Engineer: The target is the IrrE N-terminal-like domain-containing protein from Loigolactobacillus.

Target sequence: MNRAVAENLAKLKLTYRTSDPFRLCDFLNVDVRWVDMERHPLGKTAWVLGESLVLLDQSIRDDSRRYFVCAHELGHLLSDKGFAGYYIANQRAKSSSERNADAFAASLIYSLYVEEHDGEQPDLIQELSADYGLPIEGQDYLLS

Starting minibinder: QKKRRGRKIKKVYVNDDNFEKFEVEFDENDDDEEIVEKIEKLVDRRLKDSEIRRKSVISDVDDDGRPFFLFVFRVRKNGKEKTHIFFARLR

This is the structural model for those sequences.
């Protein structure tokens, strides 16, 4: 896992004491909006009009994938300027490695599971997929 | 300088954050600026009972390489500010 990604995850946990990506967006003043983007993309990160936005496709609003997609987009937002960049985001979202955003999201979702299950680790990776929308390829970031 | 080669009609489907859908027709050779301008005029008309305070547009491509636009309008209506988001995709 990229060191910058790991540092961002650690700082968020120490600062806000939650791994829920929606609650993290609230703490970070990231505006999360549901828009019909016709499932393509399922999520989009943007800085516009002096605000940080995460857009999520309406079709996943009640779907467990909303967690992984939101975490993935938050990972894009963070990797642009690291943790400090949250306070002053003044550029268009720049492309970051999709691998870094996936690694961020997978790790955050794993931590969220542990937090919501009294410190217990998931017995099966499938529990992360079912409850939080981790895609099958995402487990590779957890097994290494 | 924009380029005009002839007339073919393109459609852009616009979804607003209230999940209403409408379409806008364009000349195939309209450039991004002309497309943005036409959509902004349509949105202005749909928001005419609000004061538009700020607006911005983001141009990007989806995971299949298809272009799309996001229009972000900050408006004031009845003393309250609201942000409207419109997703527009070329078809």
């Amino acid at each position: 896992m990229n060191r910058a990604v790991a540092e961002n995850l650690a700082k968020l946990k120490l600062t806000y004491r939650t791994s829920d990506p929606f609650r993290l967006c609230d703490f970070l003043n990231v505006d999360v909006r549901w828009v019909d983007m016709e499932r393509h993309p399922l999520g989009k990160t943007a800085w516009v009009l002096g605000e940080s936005l995460v857009l999520l496709d309406q079709s996943i609003r009640d779907d467990s994938r909303r967690y992984f997609v939101c975490a993935h987009e938050l990972g894009h937002l963070l990797s642009d300027k690291g943790f400090a960049g949250y306070y002053i985001a003044n550029q268009r979202a720049k492309s970051s490695s999709e691998r870094n955003a996936d690694a961020f999201a997978a790790s955050l979702i794993y931590s969220l599971y542990v937090e919501e299950h009294d410190g217990e680790q998931p017995d099966l990776i499938q529990e992360l997929s079912a409850d939080y929308g981790l895609p099958i390829e995402g487990q590779d970031y957890l097994l290494s | 300088q924009k380029k005009r080669r002839g007339r073919k009609i393109k459609k852009v489907y616009v979804n607003d954050d209230n999940f209403e859908k409408f379409e806008v027709e364009f000349d195939e050779n309209d450039d991004d600026e002309e497309i943005v301008e036409k959509i902004e005029k349509l949105v202005d008309r749909r928001l005419k009972d609000s004061e538009i305070r700020r607006k911005s547009v983001i141009s990007d491509v989806d995971d299949d390489g298809r272009p799309f636009f996001l229009f972000v309008f900050r408006v004031r209506k009845n003393g309250k500010e609201k942000t409207h988001i419109f997703f527009a995709r070329l078809r």

Analyst: Every structure and outcome here is a computed prediction, unverified by experiment.

Engineer: What does F19L+K55A+I85L+R91Y do to the starting binder?

Analyst: Predicted affinity decreases. On binder strand 5, Ile85 nestles against target Arg33, Val35, Leu53 and Leu55, whereas leucine keeps only Arg33. Binder Tyr91 replaces a salt bridge to target Glu38 with a hydrogen bond, and Leu19 trades target Trp34 for Val35. Lost nonpolar packing may matter, but no substitution is isolated.

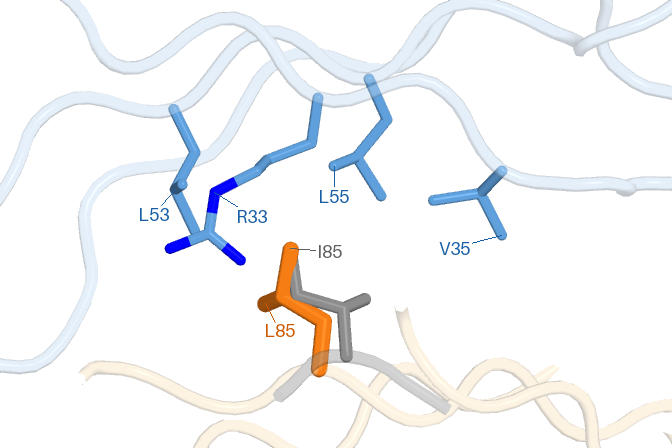
I85L with target Arg33, Val35, Leu53 and Leu55; close-ups show old side chains gray, new ones orange and target residues blue. The close-ups each come from a single predicted structure, whose polar contacts are dashed; a bond that most other predictions lack is treated as absent in the text.

Engineer: What about D17L+K21S+S56A+I58G?

Analyst: Computed binding goes down from the start. The binder's loop residues Asp17 and Lys21 give up salt bridges to target Arg33 and Asp36, although Leu17 finds target Trp34 and Gln58. On binder strand 3, Ala56 still touches target Leu49, but Gly58 has no side chain to cover Val48. Any of these losses could contribute.

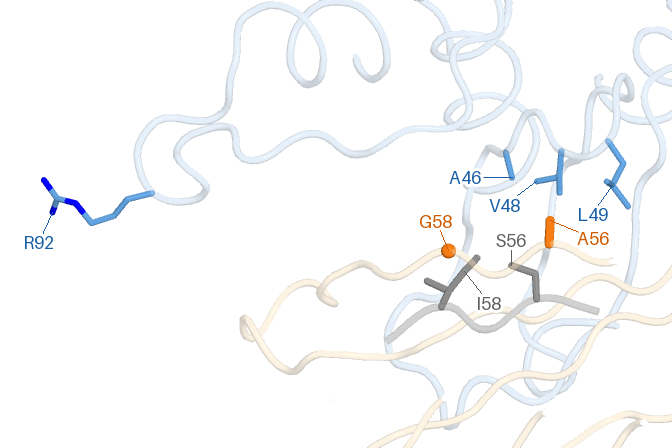
S56A and I58G with target Ala46, Val48, Leu49 and Arg92.

Engineer: How does D17P+K55R+V72M+F87Y fare?

Analyst: It is predicted to bind more weakly than the start. Binder Pro17 cannot pair with target Arg33, and Met72, on strand 4, keeps target Val48 but loses Leu49. Binder Tyr87 adds hydrogen bonds to the backbone of target Met37 and His40, while binder Asp63 and Arg89 lose theirs to His40, so the new bonds may merely replace old ones.

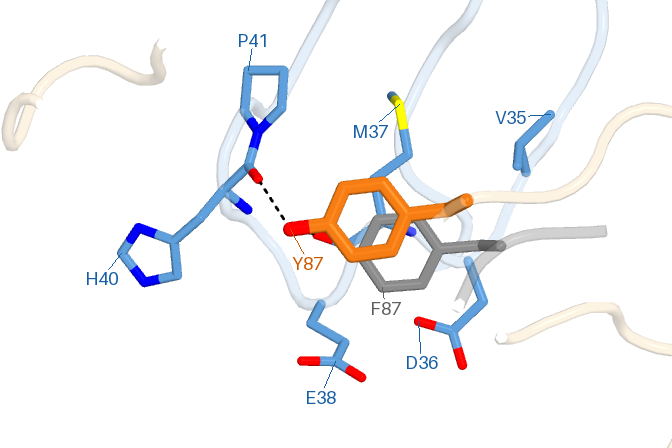
F87Y beside target Val35 through Glu38, His40 and Pro41.

Engineer: And S59Q alone?

Analyst: Predicted affinity is essentially unchanged, so the start remains the running best. Neither serine nor glutamine at this binder strand 3 position makes lasting contact with the target.

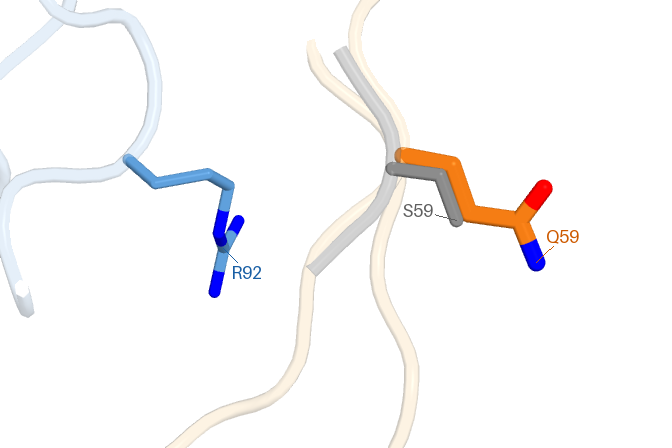
S59Q with target Arg92.

Engineer: What happens with N15R?

Analyst: The predicted effect is neutral. Asn15, on binder strand 1, hydrogen-bonds to the backbone of target Asp36. Arginine instead forms salt bridges with Asp36 and Glu38, while binder Lys21 and Arg91 lose theirs to the same residues. The positive charges seem to compete for partners.

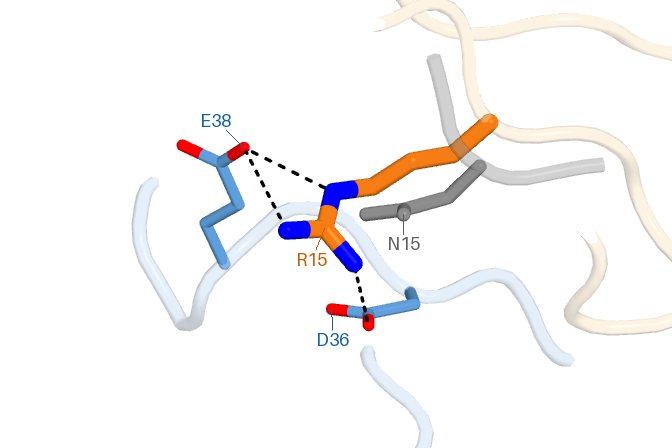
N15R with target Asp36 and Glu38.

Engineer: And N15S at the same position?

Analyst: Computed binding goes up, making this the running best. Serine keeps the hydrogen bond to target Asp36's backbone, and binder Tyr13 now bonds to that backbone too. A smaller polar side chain may let strand 1 settle closer to this target loop.

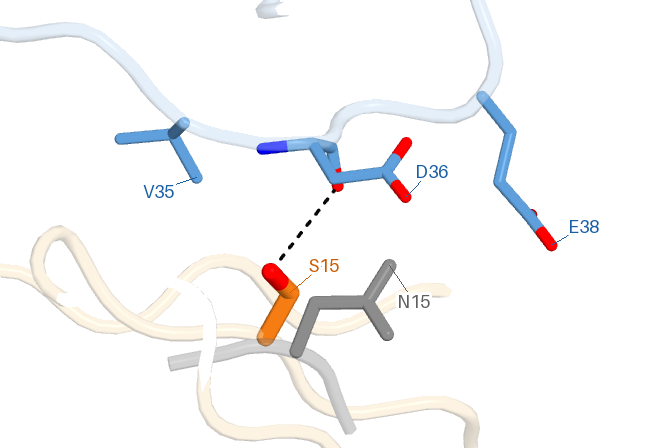
N15S with target Val35, Asp36 and Glu38.

Engineer: With Ser15 in place, what does I85N do?

Analyst: Predicted affinity decreases sharply. Binder residue 85 leaves target Leu53 and Leu55 and touches Val35 instead. The binder also loses the Tyr13 bond to target Asp36 and the Asp17 bridge to Arg33. A polar amide probably suits this greasy patch poorly, unsettling contacts farther away.

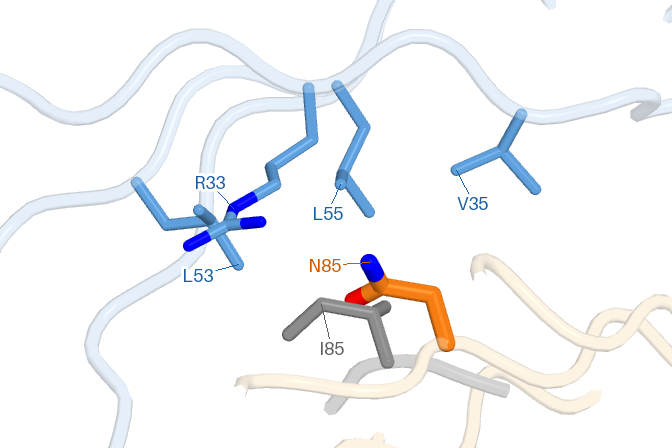
I85N with target Arg33, Val35, Leu53 and Leu55.

Engineer: How about D16S+S56G+D64L+I85V?

Analyst: The predicted effect is positive, and this becomes the running best. Binder Val85, nonpolar and beta-branched like isoleucine, keeps target Leu53 and Leu55. In a binder loop, Leu64 lies against target His40, which aspartate only grazed. Binder Ser16 barely reaches the target, and Gly56 largely lets go of target Leu49. Better packing around His40 could help, but the credit belongs to the set.

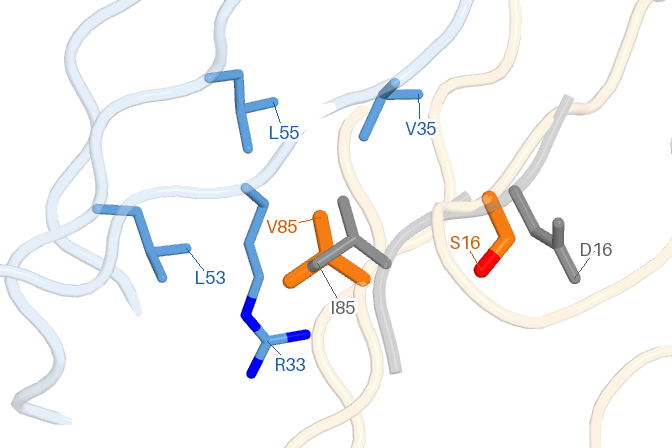
I85V and D16S with target Arg33, Val35, Leu53 and Leu55.

Engineer: What does T83K do to that design?

Analyst: Computed binding holds steady, so threonine stays. Lysine, on binder strand 5, keeps the backbone hydrogen bond to target Arg33 and adds salt bridges to Asp31 and Glu51. Such pairs may barely repay the cost of shedding water.

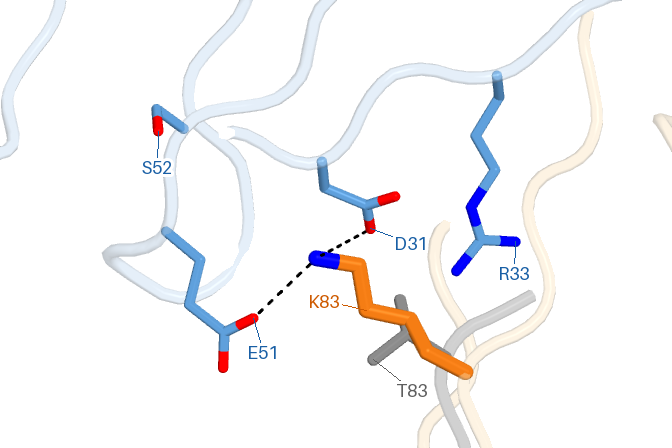
T83K with target Asp31, Arg33, Glu51 and Ser52.

Engineer: And I58L?

Analyst: It is predicted to bind about as tightly as the running best. Either side chain on binder strand 3 covers target Val48, suggesting that the exact branching matters little here.

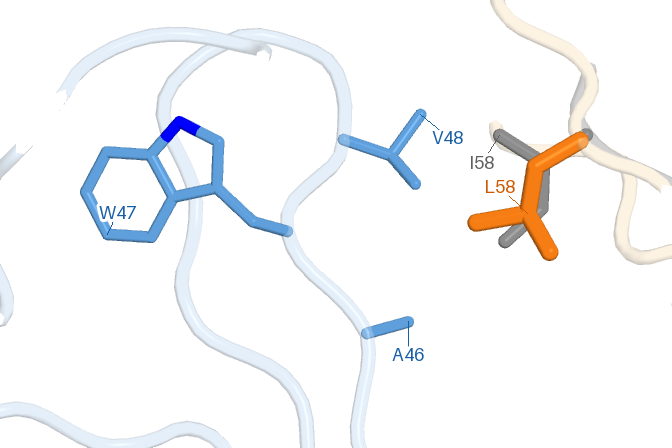
I58L with target Ala46, Trp47 and Val48.

Engineer: What comes of D17Q+R54M+D62V+L64S?

Analyst: The predicted effect is negative. Binder Gln17 swaps the salt bridge with target Arg33 for a hydrogen bond to Trp34's backbone. Target His40 loses its packing against binder residues 62 and 64, and its hydrogen bond with Asp63. Binder Met54 still meets target Leu49, so the losses at Arg33 and His40 are likelier causes.

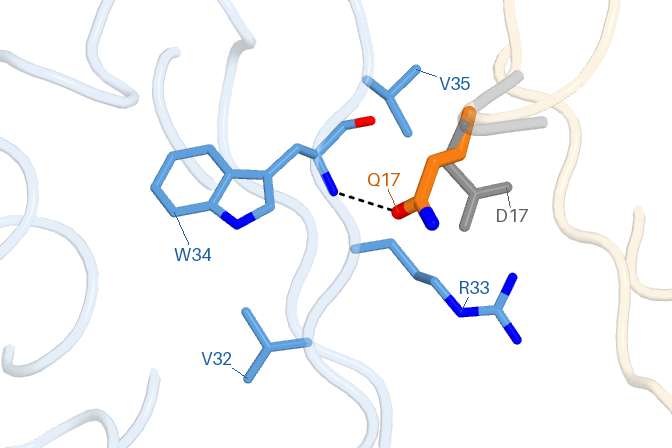
D17Q with target Val32, Arg33, Trp34 and Val35.

Engineer: What about K21L?

Analyst: Predicted affinity hardly moves. The binder loses a salt bridge to target Asp36, which leucine only brushes. That pair looks dispensable, though new contacts from binder Phe19 to target Gln58 and binder Ile58 to target Ala46 may compensate.

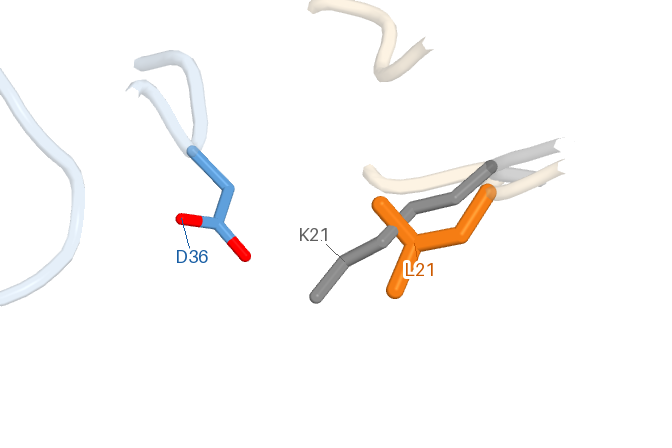
K21L with target Asp36.

Engineer: How does R54N+I58L+L70I+R89V compare?

Analyst: Computed binding is level with the running best. On binder strand 5, Val89 abandons arginine's salt bridge to target Glu38 and its hydrogen bonds to the Met37 and His40 backbone. Binder Leu58 and Ile70 extend their packing to target Ala46 and Lys44, respectively, possibly offsetting that.

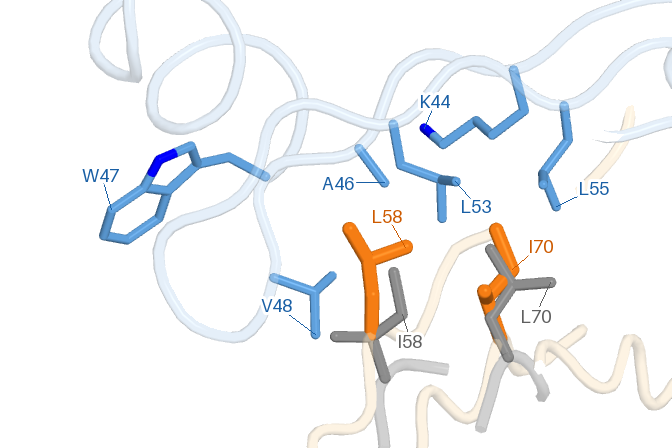
I58L and L70I with target Lys44, Ala46, Trp47, Val48, Leu53 and Leu55.

Engineer: And F26L+R54E+R76K+R89V?

Analyst: The predicted effect is neutral. Binder residues 26 and 76 stay off the target, and Glu54 rests on target Leu49 despite the charge reversal. Binder Val89 again drops arginine's contacts, now with no evident compensation, suggesting they are not essential.

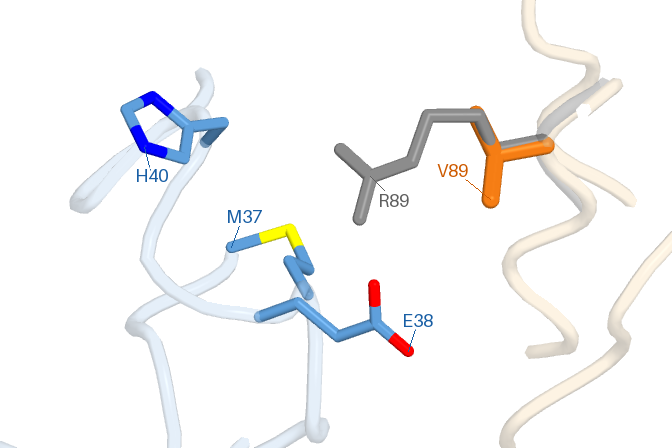
R89V with target Met37, Glu38 and His40.

Engineer: What does R89K do alone?

Analyst: Predicted affinity stays about the same. The binder's lysine keeps the hydrogen bonds to the backbone of target Met37 and His40 but loses the Glu38 salt bridge, which apparently adds little.

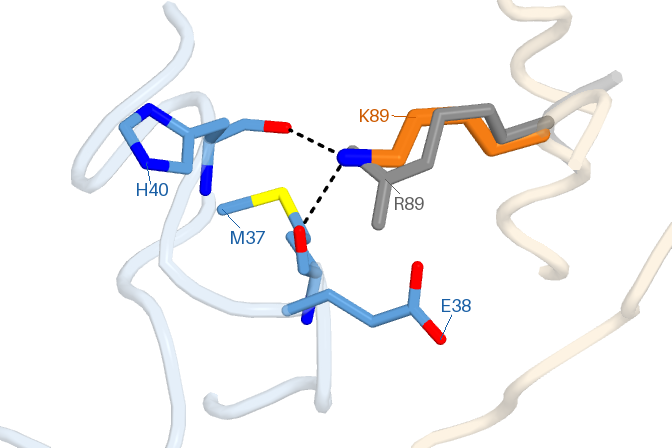
R89K with target Met37, Glu38 and His40, the old binder overlaid on the new pose.

Engineer: How about R66P?

Analyst: It is predicted to bind more weakly. Arg66, on binder strand 4, only skims target His40, so direct contact explains little. Proline lacks a backbone NH and may distort the strand; binder Asp63 loses its hydrogen bond to His40, and Tyr13 loses contacts with target Asp36 and Glu38.

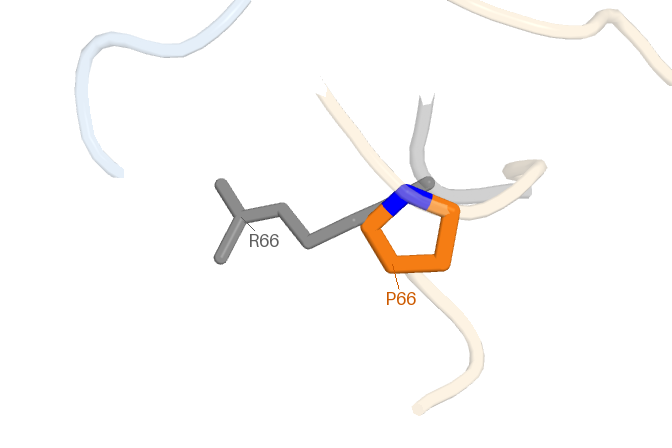
R66P, with the old binder overlaid on the new pose and no target residue near enough to draw.

Engineer: And L64F?

Analyst: Computed binding is much the same. Phenylalanine in this binder loop sits against target His40 as leucine does, with no apparent benefit from the ring.

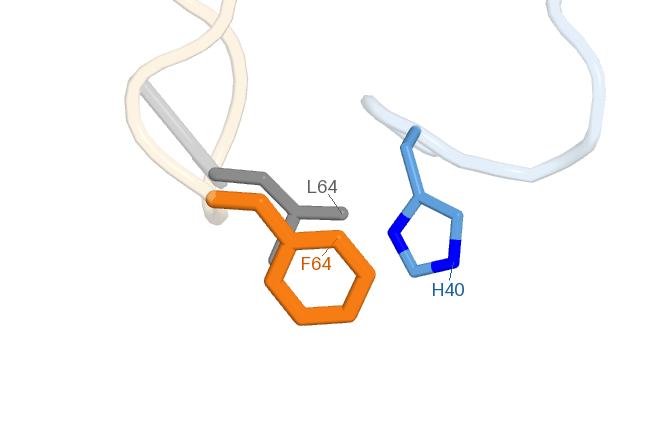
L64F with target His40.

Engineer: Which design is best overall?

Analyst: The one carrying N15S+D16S+S56G+D64L+I85V, which is predicted to bind far more tightly than the start.

Final sequence: QKKRRGRKIKKVYVSSDNFEKFEVEFDENDDDEEIVEKIEKLVDRRLKDSEIRRKGVISDVDDLGRPFFLFVFRVRKNGKEKTHVFFARLR

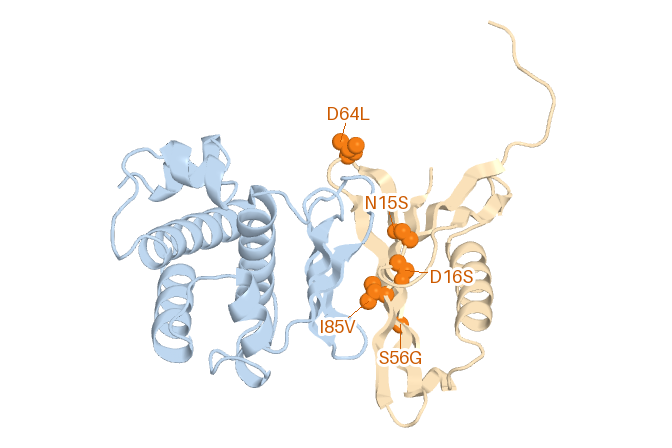
The final complex, with the target pale blue, the binder pale orange and side chains that differ from the start as orange spheres.

Engineer: What does this target want from a binder?

Analyst: The predictions favor nonpolar cover for its strands, chiefly isoleucine or valine at binder position 85 against target Leu53 and Leu55. Binder Leu70 joins in on Leu55, Val72 covers Val48 and Leu49, and isoleucine or leucine at 58 meets Val48. A backbone hydrogen bond links binder residue 83 to target Arg33.

At the target's Asp36-to-His40 loop, they favor a small polar serine at binder position 15, supported by Tyr13, and accept leucine or phenylalanine at 64 beside Asp63. Binder Asp17, paired with target Arg33, seems worth keeping, although it is only ever replaced alongside other substitutions.

Extra salt bridges from binder positions 15 and 83 bring no predicted gain, and those from 21 and 89 appear expendable. Above all, the predictions argue against a polar residue such as asparagine at binder position 85, and also against proline at 66.